# Side-chain swaps in a minibinder against YusO

The starting design is a helical, 90-residue minibinder set against YusO, a putative HTH-type transcriptional regulator from Clostridia.

Target: MECFEKNTLYGLFMKVIRLHYLKLYEYLEGLNIYPGQPPILFSLYKEDGQSQKDLAKRLNLKPATLTVMLGRIEKAGYIIRKQDDRDQRVQRVYLTDKGRKTCEILKEVISRIEGECFKDFSEHEKEILEDLLLKMSRNLENN

Starting binder: MEIHEILGLSKIQYELLQDAGQIVLNDGLPASDAMQVFEIAAKDATDPEEKSFAETLAKIFAEKAKKPHDPEKPEELFEEVADEAIAAAN

Here is the predicted structure of the unmutated complex.
Amino acid sequence: MECFEKNTLYGLFMKVIRLHYLKLYEYLEGLNIYPGQPPILFSLYKEDGQSQKDLAKRLNLKPATLTVMLGRIEKAGYIIRKQDDRDQRVQRVYLTDKGRKTCEILKEVISRIEGECFKDFSEHEKEILEDLLLKMSRNLENN
Amino acid sequence: MEIHEILGLSKIQYELLQDAGQIVLNDGLPASDAMQVFEIAAKDATDPEEKSFAETLAKIFAEKAKKPHDPEKPEELFEEVADEAIAAAN
């Protein structure tokens, strides 16, 4: 579905989302990582060894979607999967050294995009935007 | 009248089509990966209607994987998939 009206407030919001996606894609192209995959890596960077079930729930991903995404990430050498010591039906997901180093690169990429996005913003403008985005987030969560 | 009824889809078919949209538009998977997601979904499905439509979506994504799609315009891939999936259901 195309953005509705380019000059409306909602249309501008959607344009920023699309531009962010395109910018992220540009930086990730050299890493063989699709834009949807960084959240998986960051979740494991924050808490390694999560079960596939918990990881899917935390990221709001269908099990089949996570399975395919993990397959690609594993083939690239960023993760490994191991059976849980206590319950062999549970698979746990771990970052490799390559995966951890890639997360550090991704942090730098995100920081760069953030810098570009907020170039020429004052601290006050950032505070206002934060409050407005939180308000929007609460509206969408409660409805 | 519910959206799935307007599209001529059962509720199960509509939910699968919404999954395709999530996968392509939000999760950023290329057609070849989306194909694999629906192959797994079809293999795991116990409901015959769910299985049949997941197989249909996998076939459609398989065909889309044979040609490049603009990664900057994922909505074009999804629109093609949705049009064909709705047509297949009707």
């Amino acid at each position: 579905m195309e953005c509705f009206e380019k000059n409306t407030l909602y249309g501008l919001f959607m344009k920023v989302i699309r531009l962010h996606y395109l910018k992220l894609y540009e930086y990730l192209e050299g890493l063989n990582i699709y834009p949807g995959q960084p959240p998986i890596l960051f979740s494991l960077y924050k808490e390694d060894g999560q079960s596939q079930k918990d990881l899917a729930k935390r990221l709001n991903l269908k099990p089949a979607t996570l399975t395919v995404m993990l397959g690609r990430i594993e083939k690239a050498g960023y993760i490994i999967r191991k059976q849980d010591d206590r319950d062999q039906r549970v698979q746990r997901v771990y970052l490799t050294d390559k995966g951890r180093k890639t997360c550090e690169i991704l942090k730098e990429v995100i920081s760069r995009i953030e810098g570009e996005c907020f170039k020429d913003f004052s601290e006050h403008e950032k505070e206002i935007l934060e409050d407005l985005l939180l308000k929007m987030s609460r509206n969408l969560e409660n409805n | 009248m519910e959206i799935h009824e307007i599209l001529g889809l059962s509720k199960i078919q509509y939910e699968l089509l919404q999954d395709a949209g999530q996968i392509v538009l939000n999760d950023g998977l290329p057609a070849s990966d989306a194909m694999q997601v629906f192959e797994i979904a079809a293999k795991d499905a116990t409901d015959p209607e769910e299985k049949s439509f997941a197989e249909t979506l996998a076939k459609i994504f398989a065909e889309k994987a044979k040609k490049p799609h603009d990664p900057e315009k994922p909505e074009e891939l999804f629109e093609e998939v949705a049009d064909e999936a709705i047509a297949a259901a009707n």

The binder's helix 3 lies along target Ala64, Thr65 and Val68, with Asp33 forming a salt bridge to target Arg72. Helix 2 and the following loop reach target Lys62, Gly36, Met69 and Tyr34. Binder Pro71, Glu72 and Glu75 meet target Tyr25, Leu22 and Arg18, respectively.

The structures are computed, and every binding verdict is a prediction drawn from them, not a measurement. Each variant is built on the reference, the best design so far, and compared with it.

## D27T and D33W

Predicted binding deteriorates sharply after D27T and D33W. No reliable complex emerges, so the new contacts are unknown. Binder Asp27 normally hydrogen-bonds to target Gly36, backbone to backbone, which threonine could also do. Tryptophan cannot replace the salt bridge to target Arg72, making it the likelier culprit.

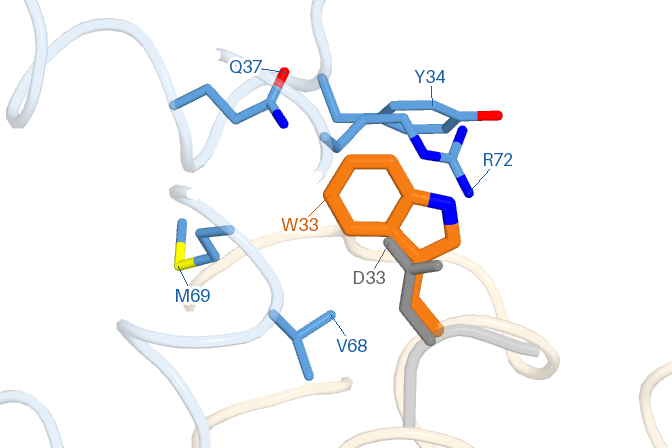
D33W near target Tyr34, Val68 and Arg72, with the old side chain gray, the new one orange and target residues blue. Dashes in these pictures mark polar contacts in a single prediction; the text goes by what most predictions agree on, which may be fewer bonds.

## D33E and P74S

The D33E/P74S variant shows better predicted binding and becomes the reference. Binder Glu33 keeps the salt bridge and the contact with target Val68, and now also rests against Arg72, plausibly thanks to its extra methylene. Position 74 loses a faint contact with target Tyr21, while binder His69 gains packing and a hydrogen bond with target Tyr25. Either swap could contribute.

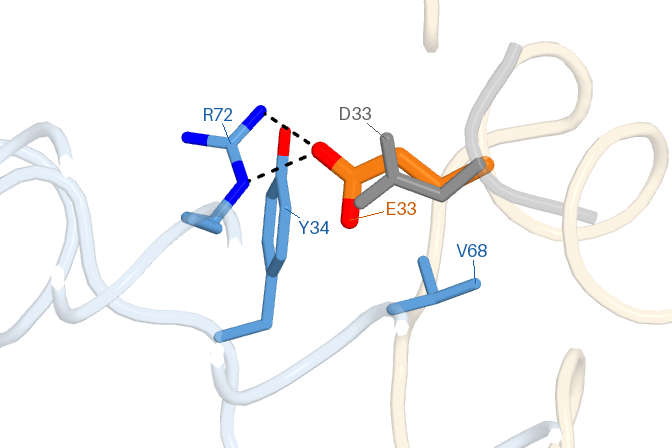
D33E beside target Tyr34, Val68 and Arg72.

## G28R and V37L

With G28R and V37L, the binder is predicted to bind far less tightly and has no dependable pose. In the reference, Gly28 skims target Tyr21, Tyr25, Tyr34 and Pro35, and Val37 nestles against target Ala64, Thr65 and Val68. Either site may lack room for more bulk.

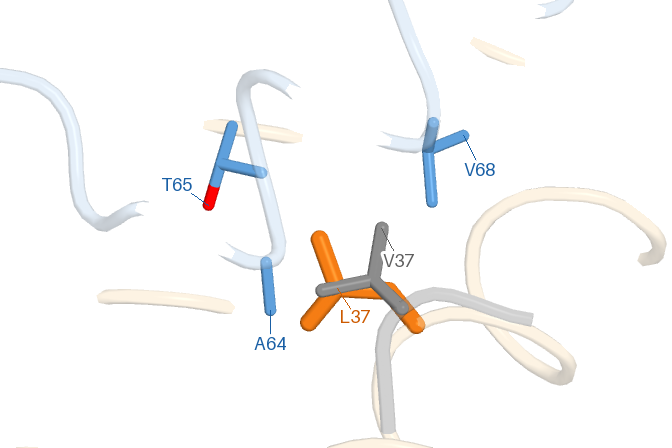
V37L with target Ala64, Thr65 and Val68.

## P30N and E33D

Computed binding deteriorates after P30N and E33D. Binder Asn30 keeps proline's contact with target Tyr34 and adds a hydrogen bond, while Asp33 retains the salt bridge but no longer nestles against target Arg72. Hydrogen bonds from binder Asp27, His69 and Glu72 to target Gly36, Tyr25 and Arg18 disappear, suggesting a wider shift.

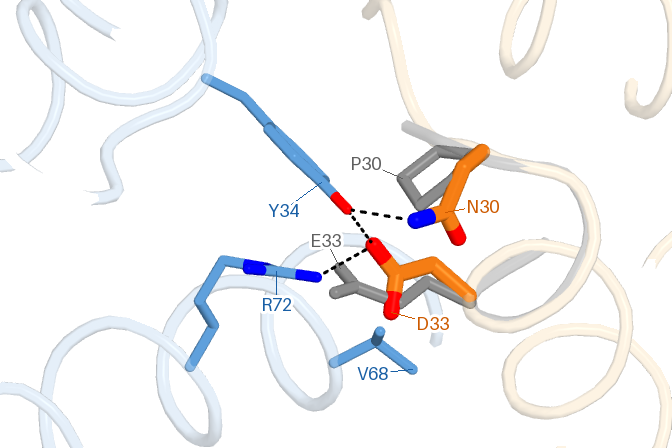
E33D and P30N with target Tyr34, Val68 and Arg72.

## L29K and P30A

The L29K/P30A variant shows much poorer predicted binding, with no trustworthy pose. Binder Leu29 and Pro30 normally cover target Met69 and Tyr34. Putting a charge by methionine could be costly, as could relaxing the loop by removing proline.

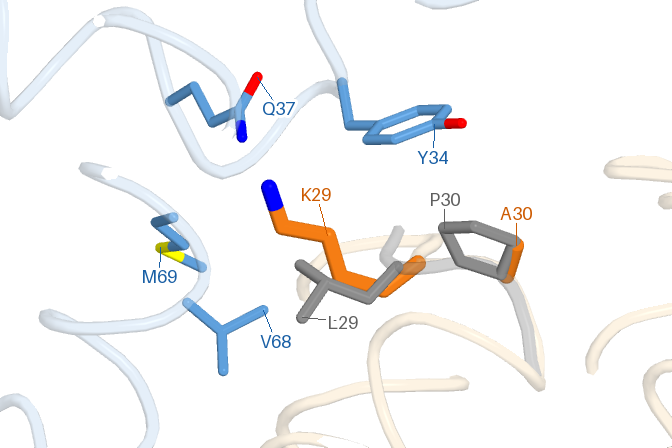
L29K and P30A, overlaid on the earlier design's pose, near target Tyr34, Val68 and Met69.

## L25F and Q36L

With L25F and Q36L, the modelled binder holds the target less tightly. Before and after, these positions only graze target Tyr21 and Val68, so the greasier side chains find no extra packing. Binder His69 loses its hydrogen bond to target Tyr25, for reasons the local contacts don't reveal.

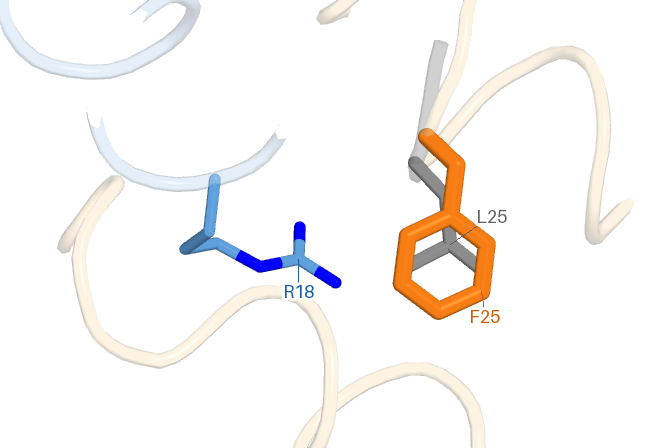
L25F with target Arg18.

## P30L and V37A

Predicted binding drops steeply after P30L and V37A, and the pose becomes uncertain. Alanine would fill less of the space against target Ala64, Thr65 and Val68, while leucine removes the rigid ring beside target Tyr34. Either could be responsible.

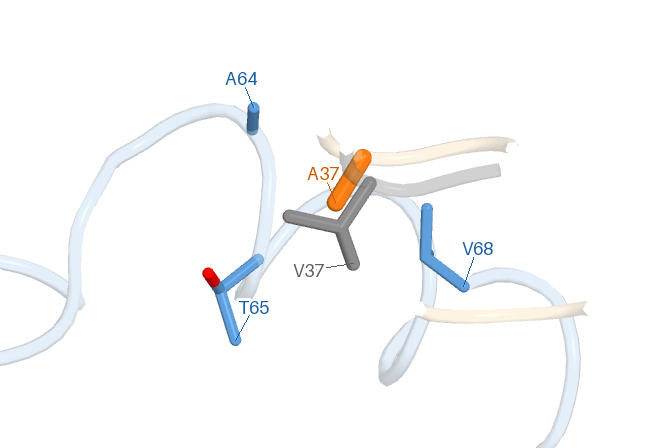
V37A with target Ala64, Thr65 and Val68.

## D27K and H69N

The D27K/H69N variant shows essentially unchanged predicted binding, so the reference stays. Binder Lys27 preserves the backbone bond to target Gly36 and the contact with Met69, adding packing against Gly36 and Leu61. Binder Asn69 keeps the hydrogen bond to target Tyr25 but loses the ring's packing, and binder Pro71 gains a backbone bond to target Arg18. Gains and losses may cancel.

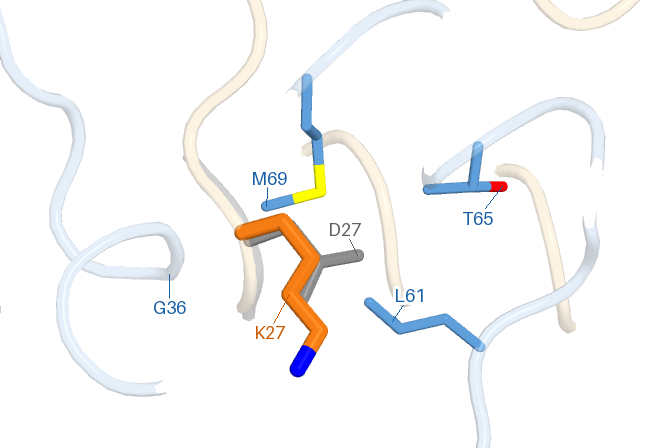
D27K among target Gly36, Leu61, Thr65 and Met69.

## I23T and V37W

With I23T and V37W, the binder is expected to bind far less tightly, and no convincing complex forms. Binder Ile23 only brushes target Thr65, so suspicion falls on tryptophan, probably too large for valine's seat. Threonine could also disturb the binder's own packing.

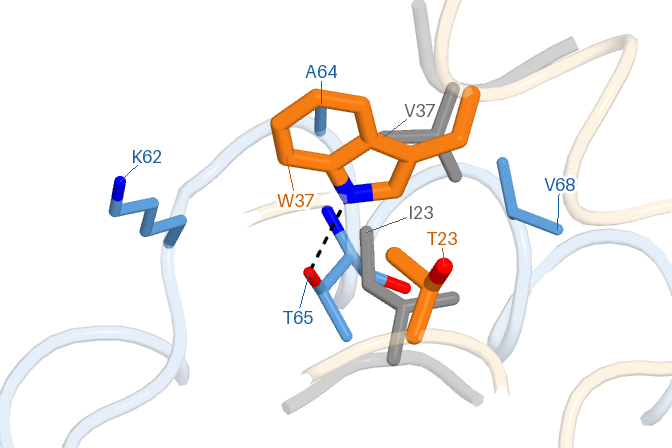
V37W and I23T near target Lys62, Ala64, Thr65 and Val68.

## L25M and L29Q

Modelled binding deteriorates after L25M and L29Q. The contacts look alike: binder position 25 still grazes target Tyr21, and Gln29 still meets target Met69. A polar amide may simply suit methionine less well than leucine does.

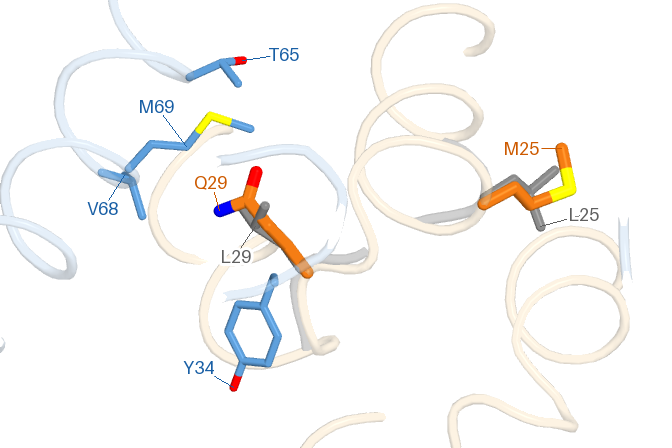
L29Q and L25M near target Tyr34, Val68 and Met69.

## E75P

The E75P variant shows better predicted binding and becomes the reference. This lone swap trades a salt bridge with target Arg18 for packing against the same residue. An exposed ion pair is often worth little, and proline may also steady this end of the binder's helix 5.

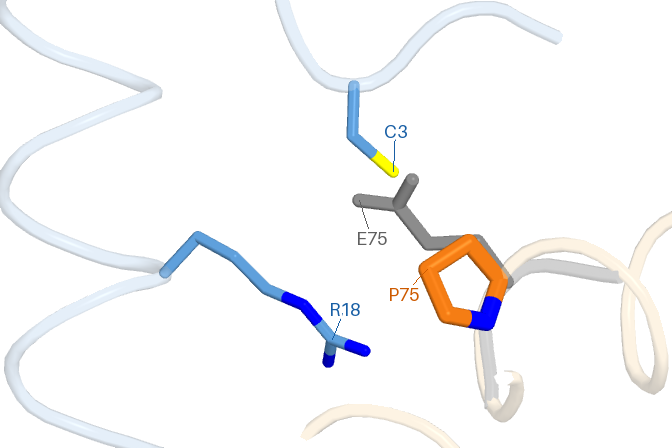
E75P with target Cys3 and Arg18.

## L29Y and I40G

With L29Y and I40G, predicted binding is far weaker, without a credible pose. Glycine removes the side chain covering target Ala64 and Thr67 and tends to destabilize helices. Tyrosine brings bulk and a hydroxyl toward target Met69, so the blame cannot be assigned.

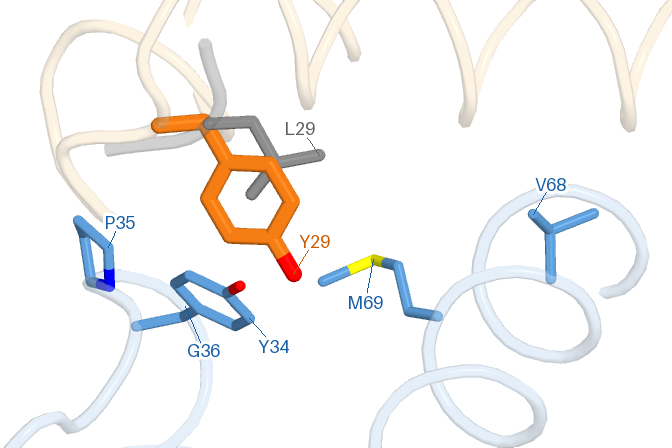
L29Y near target Tyr34, Pro35, Val68 and Met69.

## L29E and A41Y

Predicted binding deteriorates severely after L29E and A41Y. Yet binder Glu29 keeps the contact with target Met69 and hydrogen-bonds to target Gln37, while binder Tyr41 and Gln36 close in on target Ala64 and Val68. Those gains don't explain the loss; partly burying a carboxylate might.

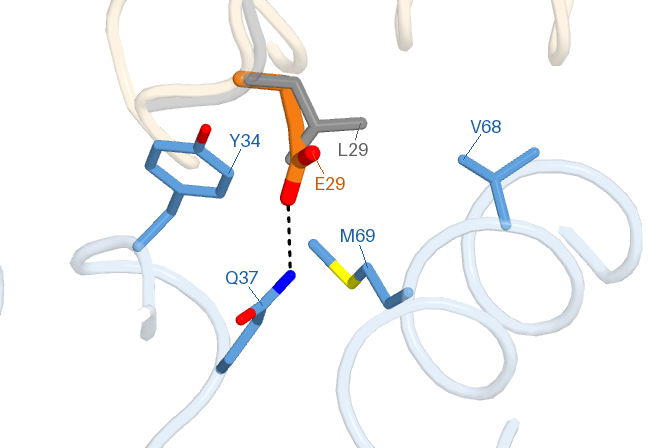
L29E among target Tyr34, Gln37, Val68 and Met69.

## D19E and A41M

The D19E/A41M variant shows better computed binding and becomes the reference. Binder Glu19 still lies against target Lys62 but exchanges that salt bridge for a hydrogen bond to Thr65. Where alanine hardly reached target Ala64, flexible Met41 covers both it and Lys62. Binder Gln36 also settles onto target Val68. The two swaps cannot be credited separately.

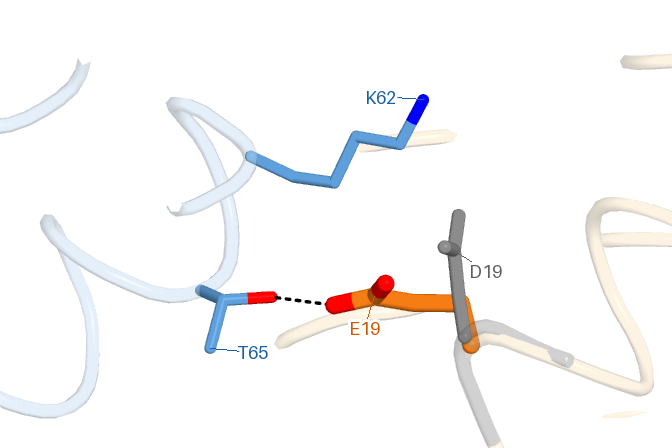
D19E with target Lys62 and Thr65.

## D27K and H69Y

With D27K and H69Y, the binder is predicted to bind about as tightly, and neither swap is kept. Lys27 again holds target Gly36 and Met69 while reaching Leu61. Binder Tyr69 leans on target Tyr25 without histidine's hydrogen bond. Elsewhere, binder Leu29 gains contact with target Tyr34, and Ser74 hydrogen-bonds to target Arg18, perhaps compensating.

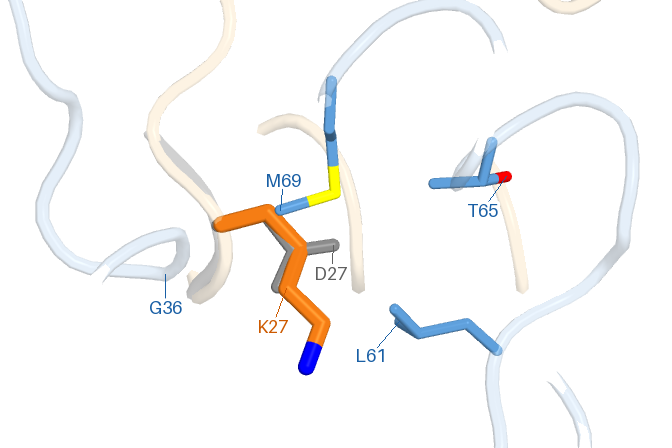
D27K alongside target Gly36, Leu61, Thr65 and Met69.

## H69W and P71M

Modelled binding deteriorates after H69W and P71M. Binder Met71 extends proline's contact with target Tyr25 to Tyr21 and Pro35, and its backbone bonds to Arg18. Binder Leu25 and Glu33 gain contacts too. However, Trp69 only skims target Tyr25 and Tyr34, and binder Asp27 leaves target Met69. Losing both of histidine's interactions, or proline's rigidity, may outweigh the gains.

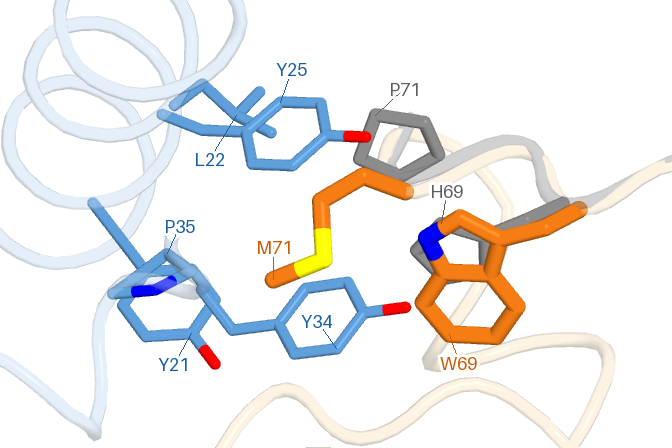
P71M and H69W near target Tyr21, Tyr25, Tyr34 and Pro35.

## N26K and L29F

The N26K/L29F variant shows comparable predicted binding and is not carried forward. Like asparagine, binder Lys26 only brushes target Tyr21, Pro35 and Gly36. Binder Phe29 spreads from target Met69 onto Thr65 and Val68, and Asp27 draws against target Gly36. A nonpolar ring seems acceptable here, without clear benefit.

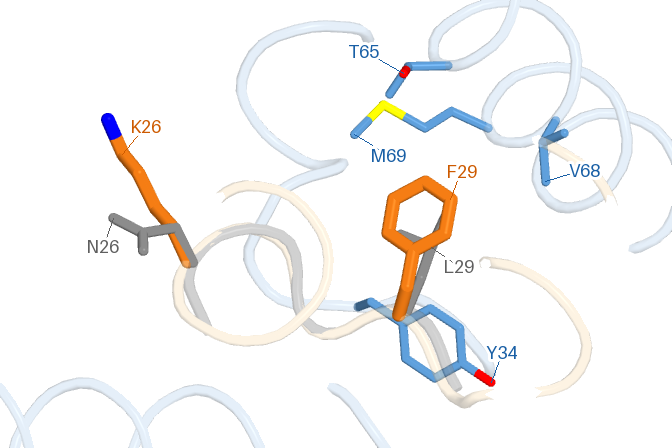
L29F and N26K near target Tyr34, Thr65, Val68 and Met69.

## What this target wants

The best design carries D19E, D33E, A41M, P74S and E75P. It is predicted to bind far better than the start, with a confidently modelled interface.

Final binder: MEIHEILGLSKIQYELLQEAGQIVLNDGLPASEAMQVFEIMAKDATDPEEKSFAETLAKIFAEKAKKPHDPEKSPELFEEVADEAIAAAN

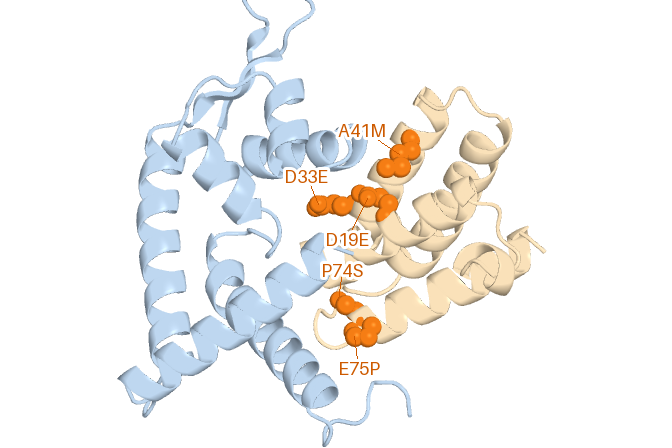
The final complex, with the target pale blue, the binder pale orange and changed side chains as orange spheres.

The predictions favor nonpolar cover for the target's Ala64 to Met69 stretch, supplied by binder Val37, Ile40, Met41 and leucine or phenylalanine at 29. Binder Pro30 covers target Tyr34. At the edges, they favor binder Glu33 against target Arg72, Glu19 reaching target Thr65, and Pro75 against target Arg18, the only gain isolated by a single swap.

Binder position 27 bonds to target Gly36 through its backbone and accepts aspartate or lysine. Beside binder Pro71, position 69 seems to need either packing or a hydrogen bond with target Tyr25, and histidine offers both.

The predictions argue against resizing binder Val37, replacing Pro30, putting charged or polar groups at 29, glycine at 40, or tryptophan at 33 or 69. All were tested in pairs, so the warnings are strongest at 29, 30 and 37, where poorer outcomes recur with different partners.